Q: The target is a bacterial addiction module antidote protein of the HigA family, with this sequence: MTTQMFDPPHPGEIIKELCLDPLGLSVTEAAEALGVSRKTLSSILNGRAGISPEMAIRLSKAFDTTPESWMNQQAQYDLWQAQQVAGSIKVKRLYAA

The starting design is a 74-residue minibinder: MYYVNMIALIKGEPVQLADAEAESLEEAYEIIEDAMKRTLGVENVRTMVRILDPDGEVKSAKEFLEILKKKYGQ

Predicted structure:
Amino acid sequence: MTTQMFDPPHPGEIIKELCLDPLGLSVTEAAEALGVSRKTLSSILNGRAGISPEMAIRLSKAFDTTPESWMNQQAQYDLWQAQQVAGSIKVKRLYAA
Amino acid sequence: MYYVNMIALIKGEPVQLADAEAESLEEAYEIIEDAMKRTLGVENVRTMVRILDPDGEVKSAKEFLEILKKKYGQ
């Protein structure tokens, strides 16, 4: 299991910089290829929405990756965001002292 | 402290190349160069780099990556 990256980028940033930009793809072209609306893809690229398991599958088919790699990137981002406010998460310890 | 995030797409997979602390911008650049050197000889590597400064702001390292690509014939 990979350790938690410090302040990882949102997966949408990875898609844009490593997948779309090198191929010269517009958001419209990429959305059409992925079989989603431009609005759906734009929300992910701008960090307003995360990668769903279905989107991870679409990305894996489009870029010859695995869906697991995209889900892992999303999980690292979500966990980092939650950890920044972890002090406000109140949980009772259930293990005996 | 500076932090370096480096992610590459290797054979289609996003891979974490670097996740390190640096005491200076110069050390951050050394970390990036060392990580890129580990990908020499790998076909079709595309790399994304972020340097986070002590204020938590992201600094782009794209120009430095381009210098390294020329230096190593990428």

Where do the two meet?

A: Three binder strands lie against the target's N-terminal loop, around Met5 to Pro9, the helical stretch carrying Ile14 and Leu18, and a patch running from Thr65 to Gln73. All structures and effects on binding here are computed, and none has been tested by experiment.

Q: Each step modifies the incumbent, the best design so far, and is kept only if it outperforms it. What comes of threonine in place of Tyr3 and valine in place of Ala8, on the binder's first strand?

A: The variant is a poorer predicted binder. Tyr3 rests against the target's Phe6, while Ala8 only grazes its Leu18. The variant cannot be placed reliably, so its contacts are unknown and neither substitution can be singled out.

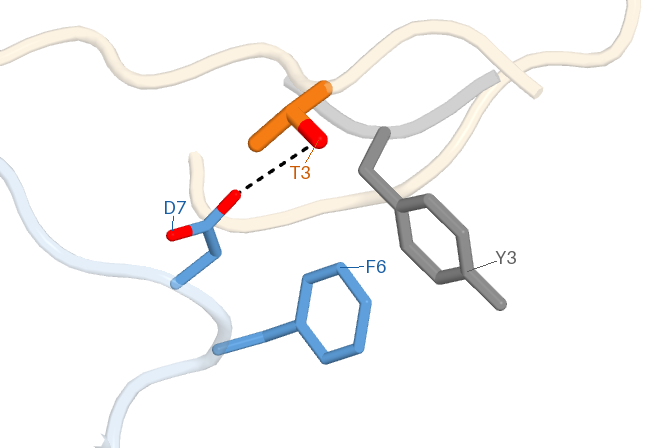
Threonine in place of Tyr3 near the target's Phe6 and Asp7, with the old side chain gray, the new one orange and target residues blue. Throughout, dashed lines are the polar contacts of just the one model drawn; the discussion ignores those that don't recur across predictions.

Q: And tyrosine in place of the binder's Asn5, on the same strand?

A: It underperforms in silico. Asn5 lies against the target's Met5 and hydrogen-bonds to the backbone of its Phe6. The variant's position is uncertain, but a bulky ring seems unlikely to reproduce the short amide's bond.

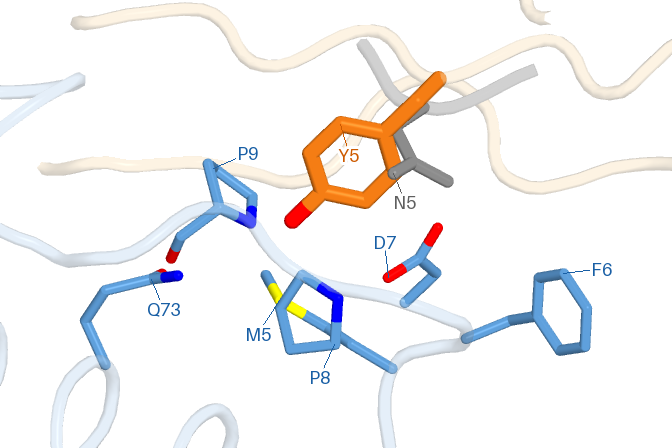
Tyrosine in place of Asn5, beside the target's Met5 to Pro9.

Q: On the binder's second strand, what about leucine in place of Gln16 and glycine in place of Asp19?

A: Together they make a poorer predicted binder, with no dependable placement. Both original residues touch the target's Met5, and Asp19 hydrogen-bonds to the backbone of its Phe6. Glycine has no side chain for that job and may loosen the strand, though leucine could share the blame.

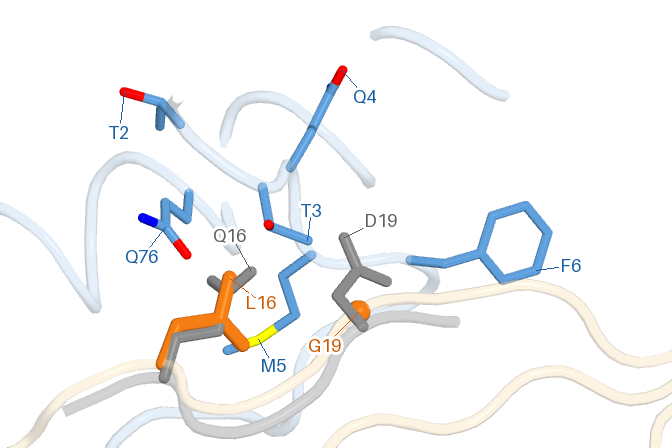
Leucine in place of Gln16 and glycine in place of Asp19, near the target's Thr2 to Phe6.

Q: How does valine in place of Lys62, in the binder's second helix, fare?

A: In silico, it underperforms. Lys62 only brushes the target's Glu17, and the variant has no trustworthy pose, so the contacts do not explain the loss.

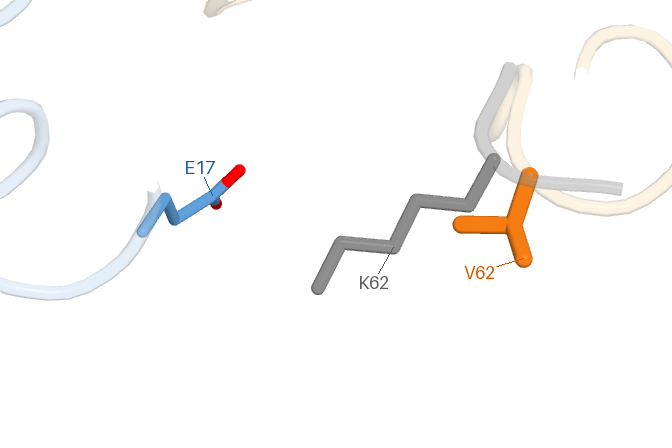
Valine in place of Lys62, overlaid on the incumbent's pose near the target's Glu17.

Q: What does histidine in place of the binder's Glu13 do?

A: This gives a poorer predicted binder. From the second strand, Glu13 contacts the target's Thr65 and Thr66 and hydrogen-bonds to its Thr66 and Ser69. The variant's placement is doubtful, but histidine may be unable to match a carboxylate's set of bonds.

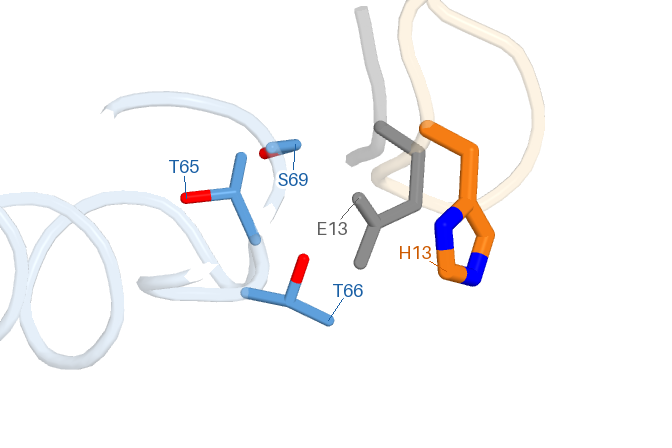
Histidine in place of Glu13, with the target's Thr65, Thr66 and Ser69.

Q: And phenylalanine in place of Leu9, on the binder's first strand?

A: Predicted binding is essentially unchanged. Leucine touches the target's Leu18, and the ring also reaches its Cys19, Thr65 and Trp70. Meanwhile the binder's Glu57 comes near the target's like-charged Glu13, possibly offsetting the extra packing. Leu9 stays.

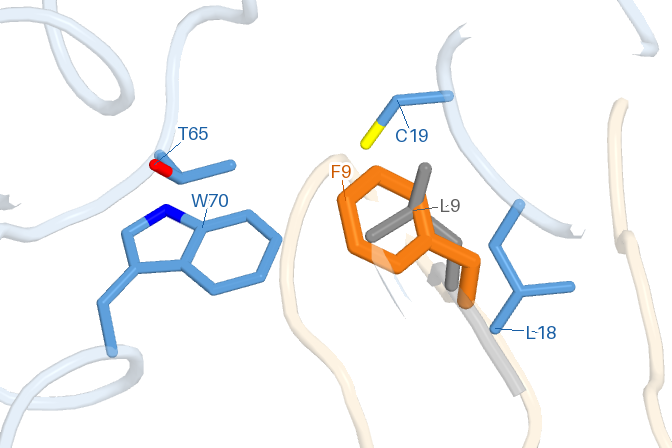
Phenylalanine in place of Leu9, among the target's Leu18, Cys19, Thr65 and Trp70.

Q: What about leucine in place of the binder's Tyr3, with asparagine in place of Leu9?

A: The pair underperforms in silico, and the model settles on no clear arrangement. It removes the ring beside the target's Phe6 and makes the partner of its Leu18 polar. Either could be costly.

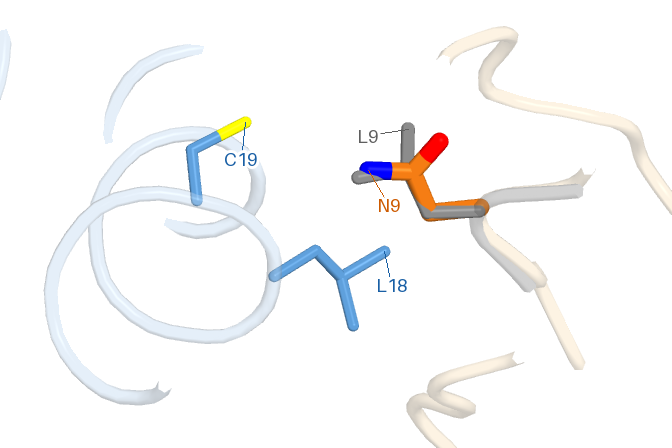
Asparagine in place of Leu9, near the target's Leu18 and Cys19.

Q: What happens with histidine in place of the binder's Tyr3 and phenylalanine in place of Pro14?

A: The result is a far better predicted binder and becomes the incumbent. His3 keeps the contact with the target's Phe6. On the second strand, Pro14 touches only the target's Ser69 and Gln73, whereas phenylalanine adds its Ile14, Leu18 and Trp70. Covering that hydrophobic patch plausibly drives the gain, although the two substitutions are not separated.

Other contacts shift too. The binder's Asn5 gains a hydrogen bond to the backbone of the target's Asp7, and its Leu9 moves from the target's Leu18 to Thr65. Its Ile7 leaves the target's Ile14, and its Glu13 loses the bond to the target's Thr66 backbone.

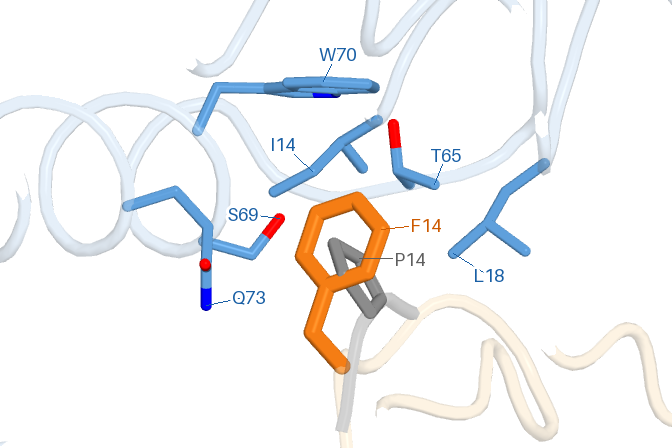
Phenylalanine in place of Pro14, with the target's Ile14, Leu18, Ser69, Trp70 and Gln73.

Q: From there, how do leucine in place of the binder's His3 and asparagine in place of Leu9 fare?

A: They underperform by a wide margin in silico. Leu3 still meets the target's Phe6, but Asn9 hardly reaches its Thr65 or Leu18. The binder's Asn5 also loses the target's Met5 and Asp7. A new backbone hydrogen bond from the binder's Gly12 to the target's Thr66 apparently cannot compensate.

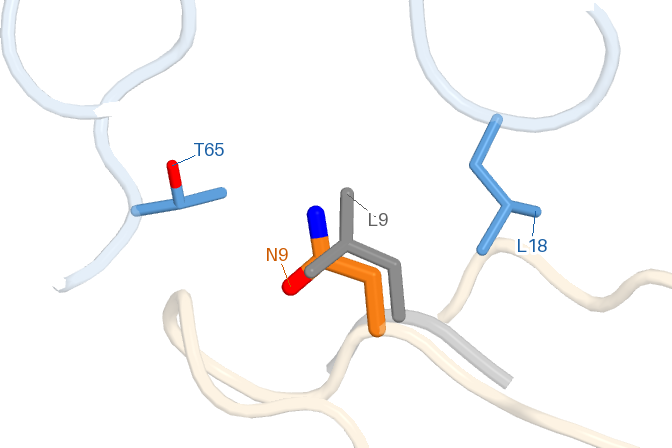
Asparagine in place of Leu9, beside the target's Leu18 and Thr65.

Q: And isoleucine in place of Leu52, on the binder's third strand?

A: That is a better predicted binder, and Ile52 joins His3 and Phe14 in the incumbent. Both side chains lie against the target's Phe6, so the contacts offer no explanation. Isoleucine's beta-branched shape generally suits strands, which may help.

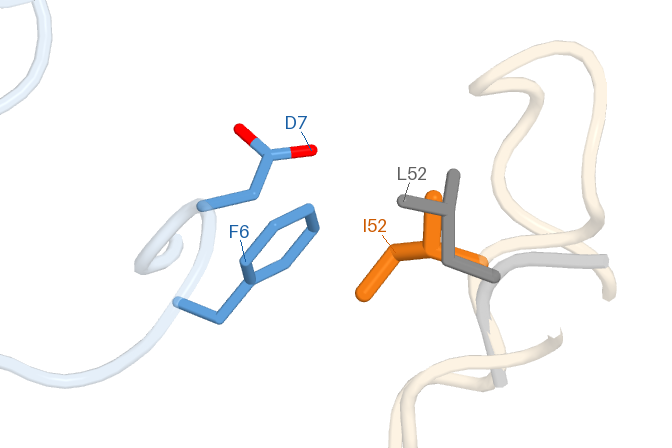
Isoleucine in place of Leu52, next to the target's Phe6 and Asp7.

Q: What comes of tyrosine in place of the binder's Phe14 and methionine in place of Arg46?

A: A much poorer predicted binder results. Tyrosine keeps the hydrophobic contacts but loses the target's Gln73. On the third strand, methionine touches the target's Pro22 just as arginine does. The added hydroxyl may sit badly in a nonpolar patch, but the loss of arginine could also matter.

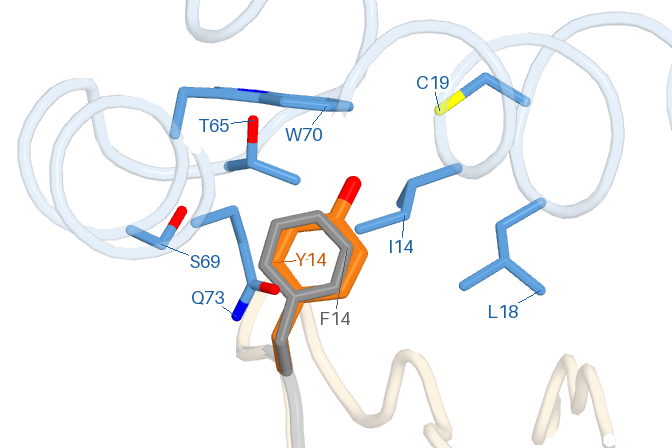
Tyrosine in place of Phe14, among the target's Ile14, Leu18, Ser69, Trp70 and Gln73.

Q: How about glutamate in place of both the binder's Leu9 and Asp19?

A: In silico, this underperforms heavily. Glu9 still touches the target's Thr65, but brings a charge near hydrophobic surface. Glu19 contacts the target's Phe6, yet lacks aspartate's backbone hydrogen bond and its contact with the target's Met5, perhaps because it is too long. The binder's Asn5, Phe14 and Arg50 each lose a contact as well.

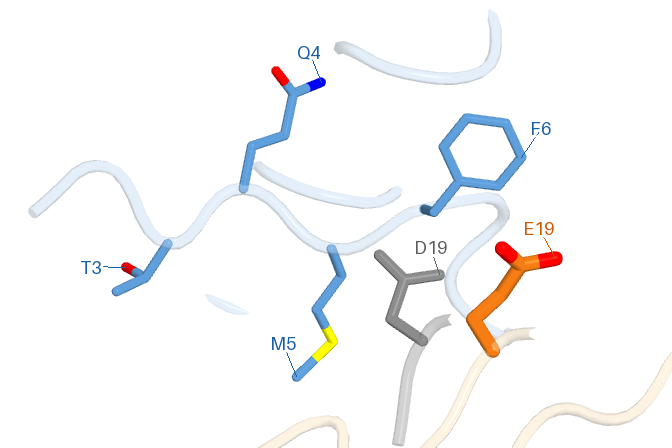
Glutamate in place of Asp19, alongside the target's Thr3 to Phe6.

Q: And tyrosine in place of the binder's Phe14, with asparagine in place of Gln16?

A: This is a far poorer predicted binder. Tyrosine keeps all of phenylalanine's partners and Asn16 still meets the target's Met5, though the binder's Arg50 loses its salt bridge to the target's Glu13. Two large losses sharing tyrosine cast suspicion on its hydroxyl without isolating it.

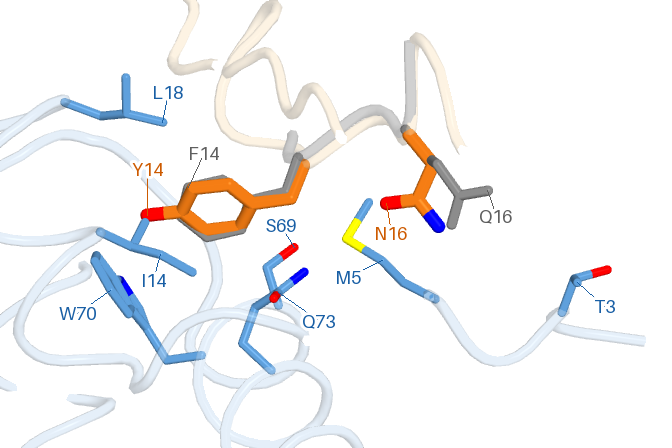
Tyrosine in place of Phe14 and asparagine in place of Gln16, with the target's Met5, Ile14, Leu18 and Trp70.

Q: What about phenylalanine in place of the binder's Arg46 and histidine in place of Lys62?

A: The variant is about level in silico, so neither is kept. Phe46 preserves the contact with the target's Pro22. In the incumbent, Lys62 forms salt bridges with the target's Glu17 and Asp21 but sits near its like-charged Lys16; histidine makes no lasting contact. The binder's Leu9 regains the target's Leu18. Those salt bridges seem dispensable, at least in this combination.

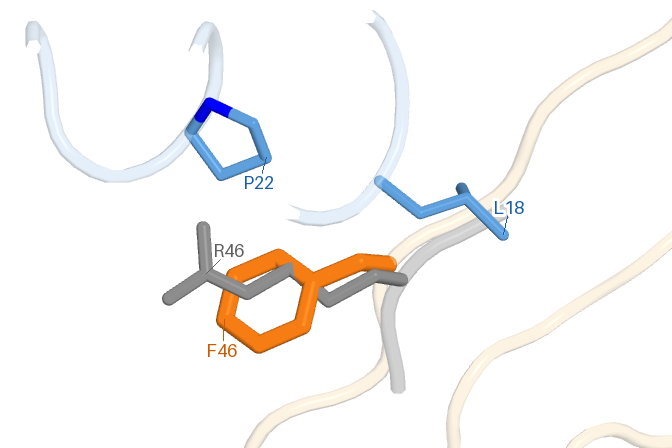
Phenylalanine in place of Arg46, near the target's Leu18 and Pro22.

Q: How do tryptophan in place of the binder's Phe14 and leucine in place of Lys62 compare?

A: They make a much poorer predicted binder. Of phenylalanine's partners on the target, tryptophan keeps only Ser69, suggesting it is too large for the patch. Leu62 forms no salt bridges and scarcely reaches the target's Glu17. Since the previous step tolerates losing those bridges, tryptophan is the likelier cause.

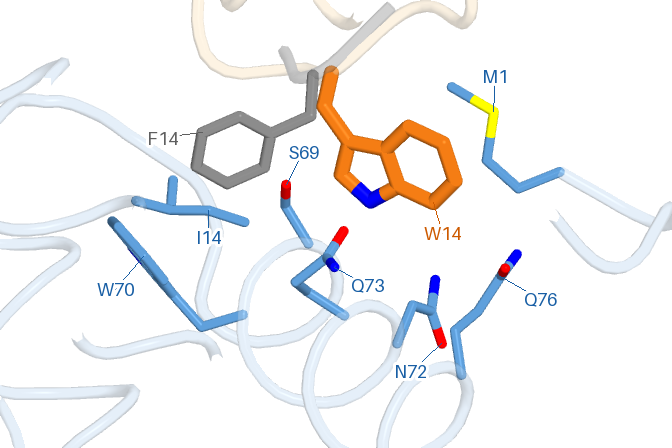
Tryptophan in place of Phe14, with the target's Ile14, Ser69, Trp70 and Gln73.

Q: And tyrosine in place of the binder's His3, with lysine in place of Arg50?

A: The combination underperforms sharply in silico. Tyr3 contacts the target's Phe6, as histidine does. On the third strand, lysine keeps arginine's salt bridge and backbone bond to the target's Asp7, but loses its Glu13 and Pro9. Arginine's broad guanidinium group may be needed to span both acids, though restoring tyrosine could contribute.

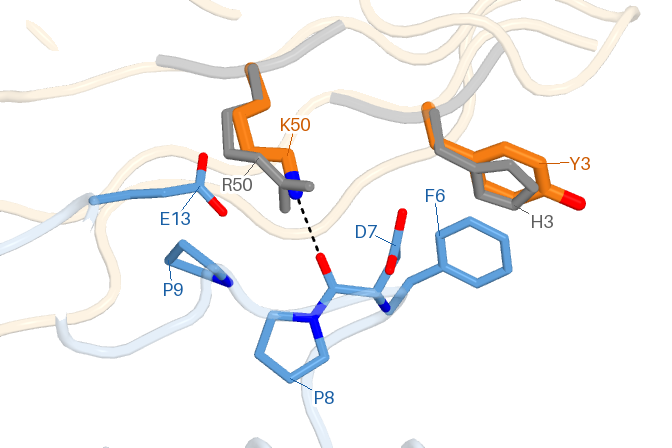
Lysine in place of Arg50 and tyrosine in place of His3, near the target's Phe6, Asp7, Pro9 and Glu13.

Q: What does aspartate in place of the binder's Asn5 do?

A: Alone, it yields a far poorer predicted binder. Asn5 touches the target's Met5 and bonds to the backbone of its Phe6 and Asp7, while aspartate only skims Asp7. The binder's Arg50 loses both salt bridges, and its Ile52 leaves the target's Phe6. Aspartate lacks the amide's hydrogen-bond donor and puts a negative charge beside an acid, which probably unsettles this region.

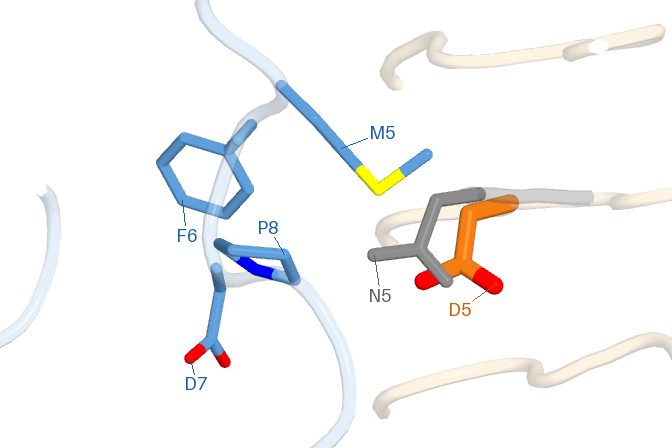
Aspartate in place of Asn5, beside the target's Met5 to Pro8.

Q: And histidine in place of Lys59, on the binder's fourth strand?

A: Predicted binding stays about the same, and Lys59 remains. Neither side chain makes steady contact with the target, so little change is unsurprising.

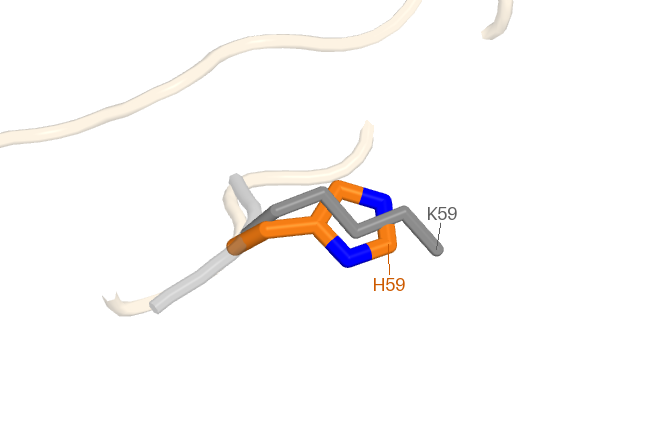
Histidine in place of Lys59, with no target residue close enough to draw.

Q: Which design comes out best overall?

A: The incumbent carrying His3, Phe14 and Ile52. It is a far better predicted binder than the start, and its interface is modeled with confidence. Its sequence is: MYHVNMIALIKGEFVQLADAEAESLEEAYEIIEDAMKRTLGVENVRTMVRIIDPDGEVKSAKEFLEILKKKYGQ

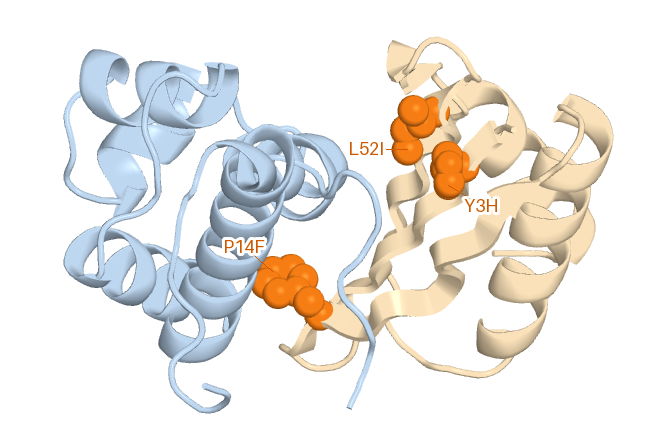
The final complex, with the target pale blue, the binder pale orange and side chains that differ from the start as orange spheres.

Q: What does this target want from a binder?

A: The predictions favor phenylalanine at binder position 14, covering the target's Ile14, Leu18 and Trp70. Along the target's N-terminal loop, they favor short polar side chains that bond to its backbone, the binder's Asn5 and Asp19, with Arg50 bridging the target's Asp7 and Glu13. The binder's His3 and Ile52 both meet the target's Phe6, and its Gln16 touches the target's Met5. Binder Ile7 and Met48, never varied, add packing around the target's Pro9.

Binder position 9 appears to want a hydrophobic residue, leucine or phenylalanine. Positions 46 and 59 look more tolerant, while evidence at 62 is mixed.

The clearest things to avoid are aspartate or tyrosine at binder position 5 and, in the starting design, histidine at 13 or valine at 62. Tyrosine or tryptophan at 14, polar residues at 9, glycine or glutamate at 19 and lysine at 50 also look unfavorable, though each appears only alongside another substitution.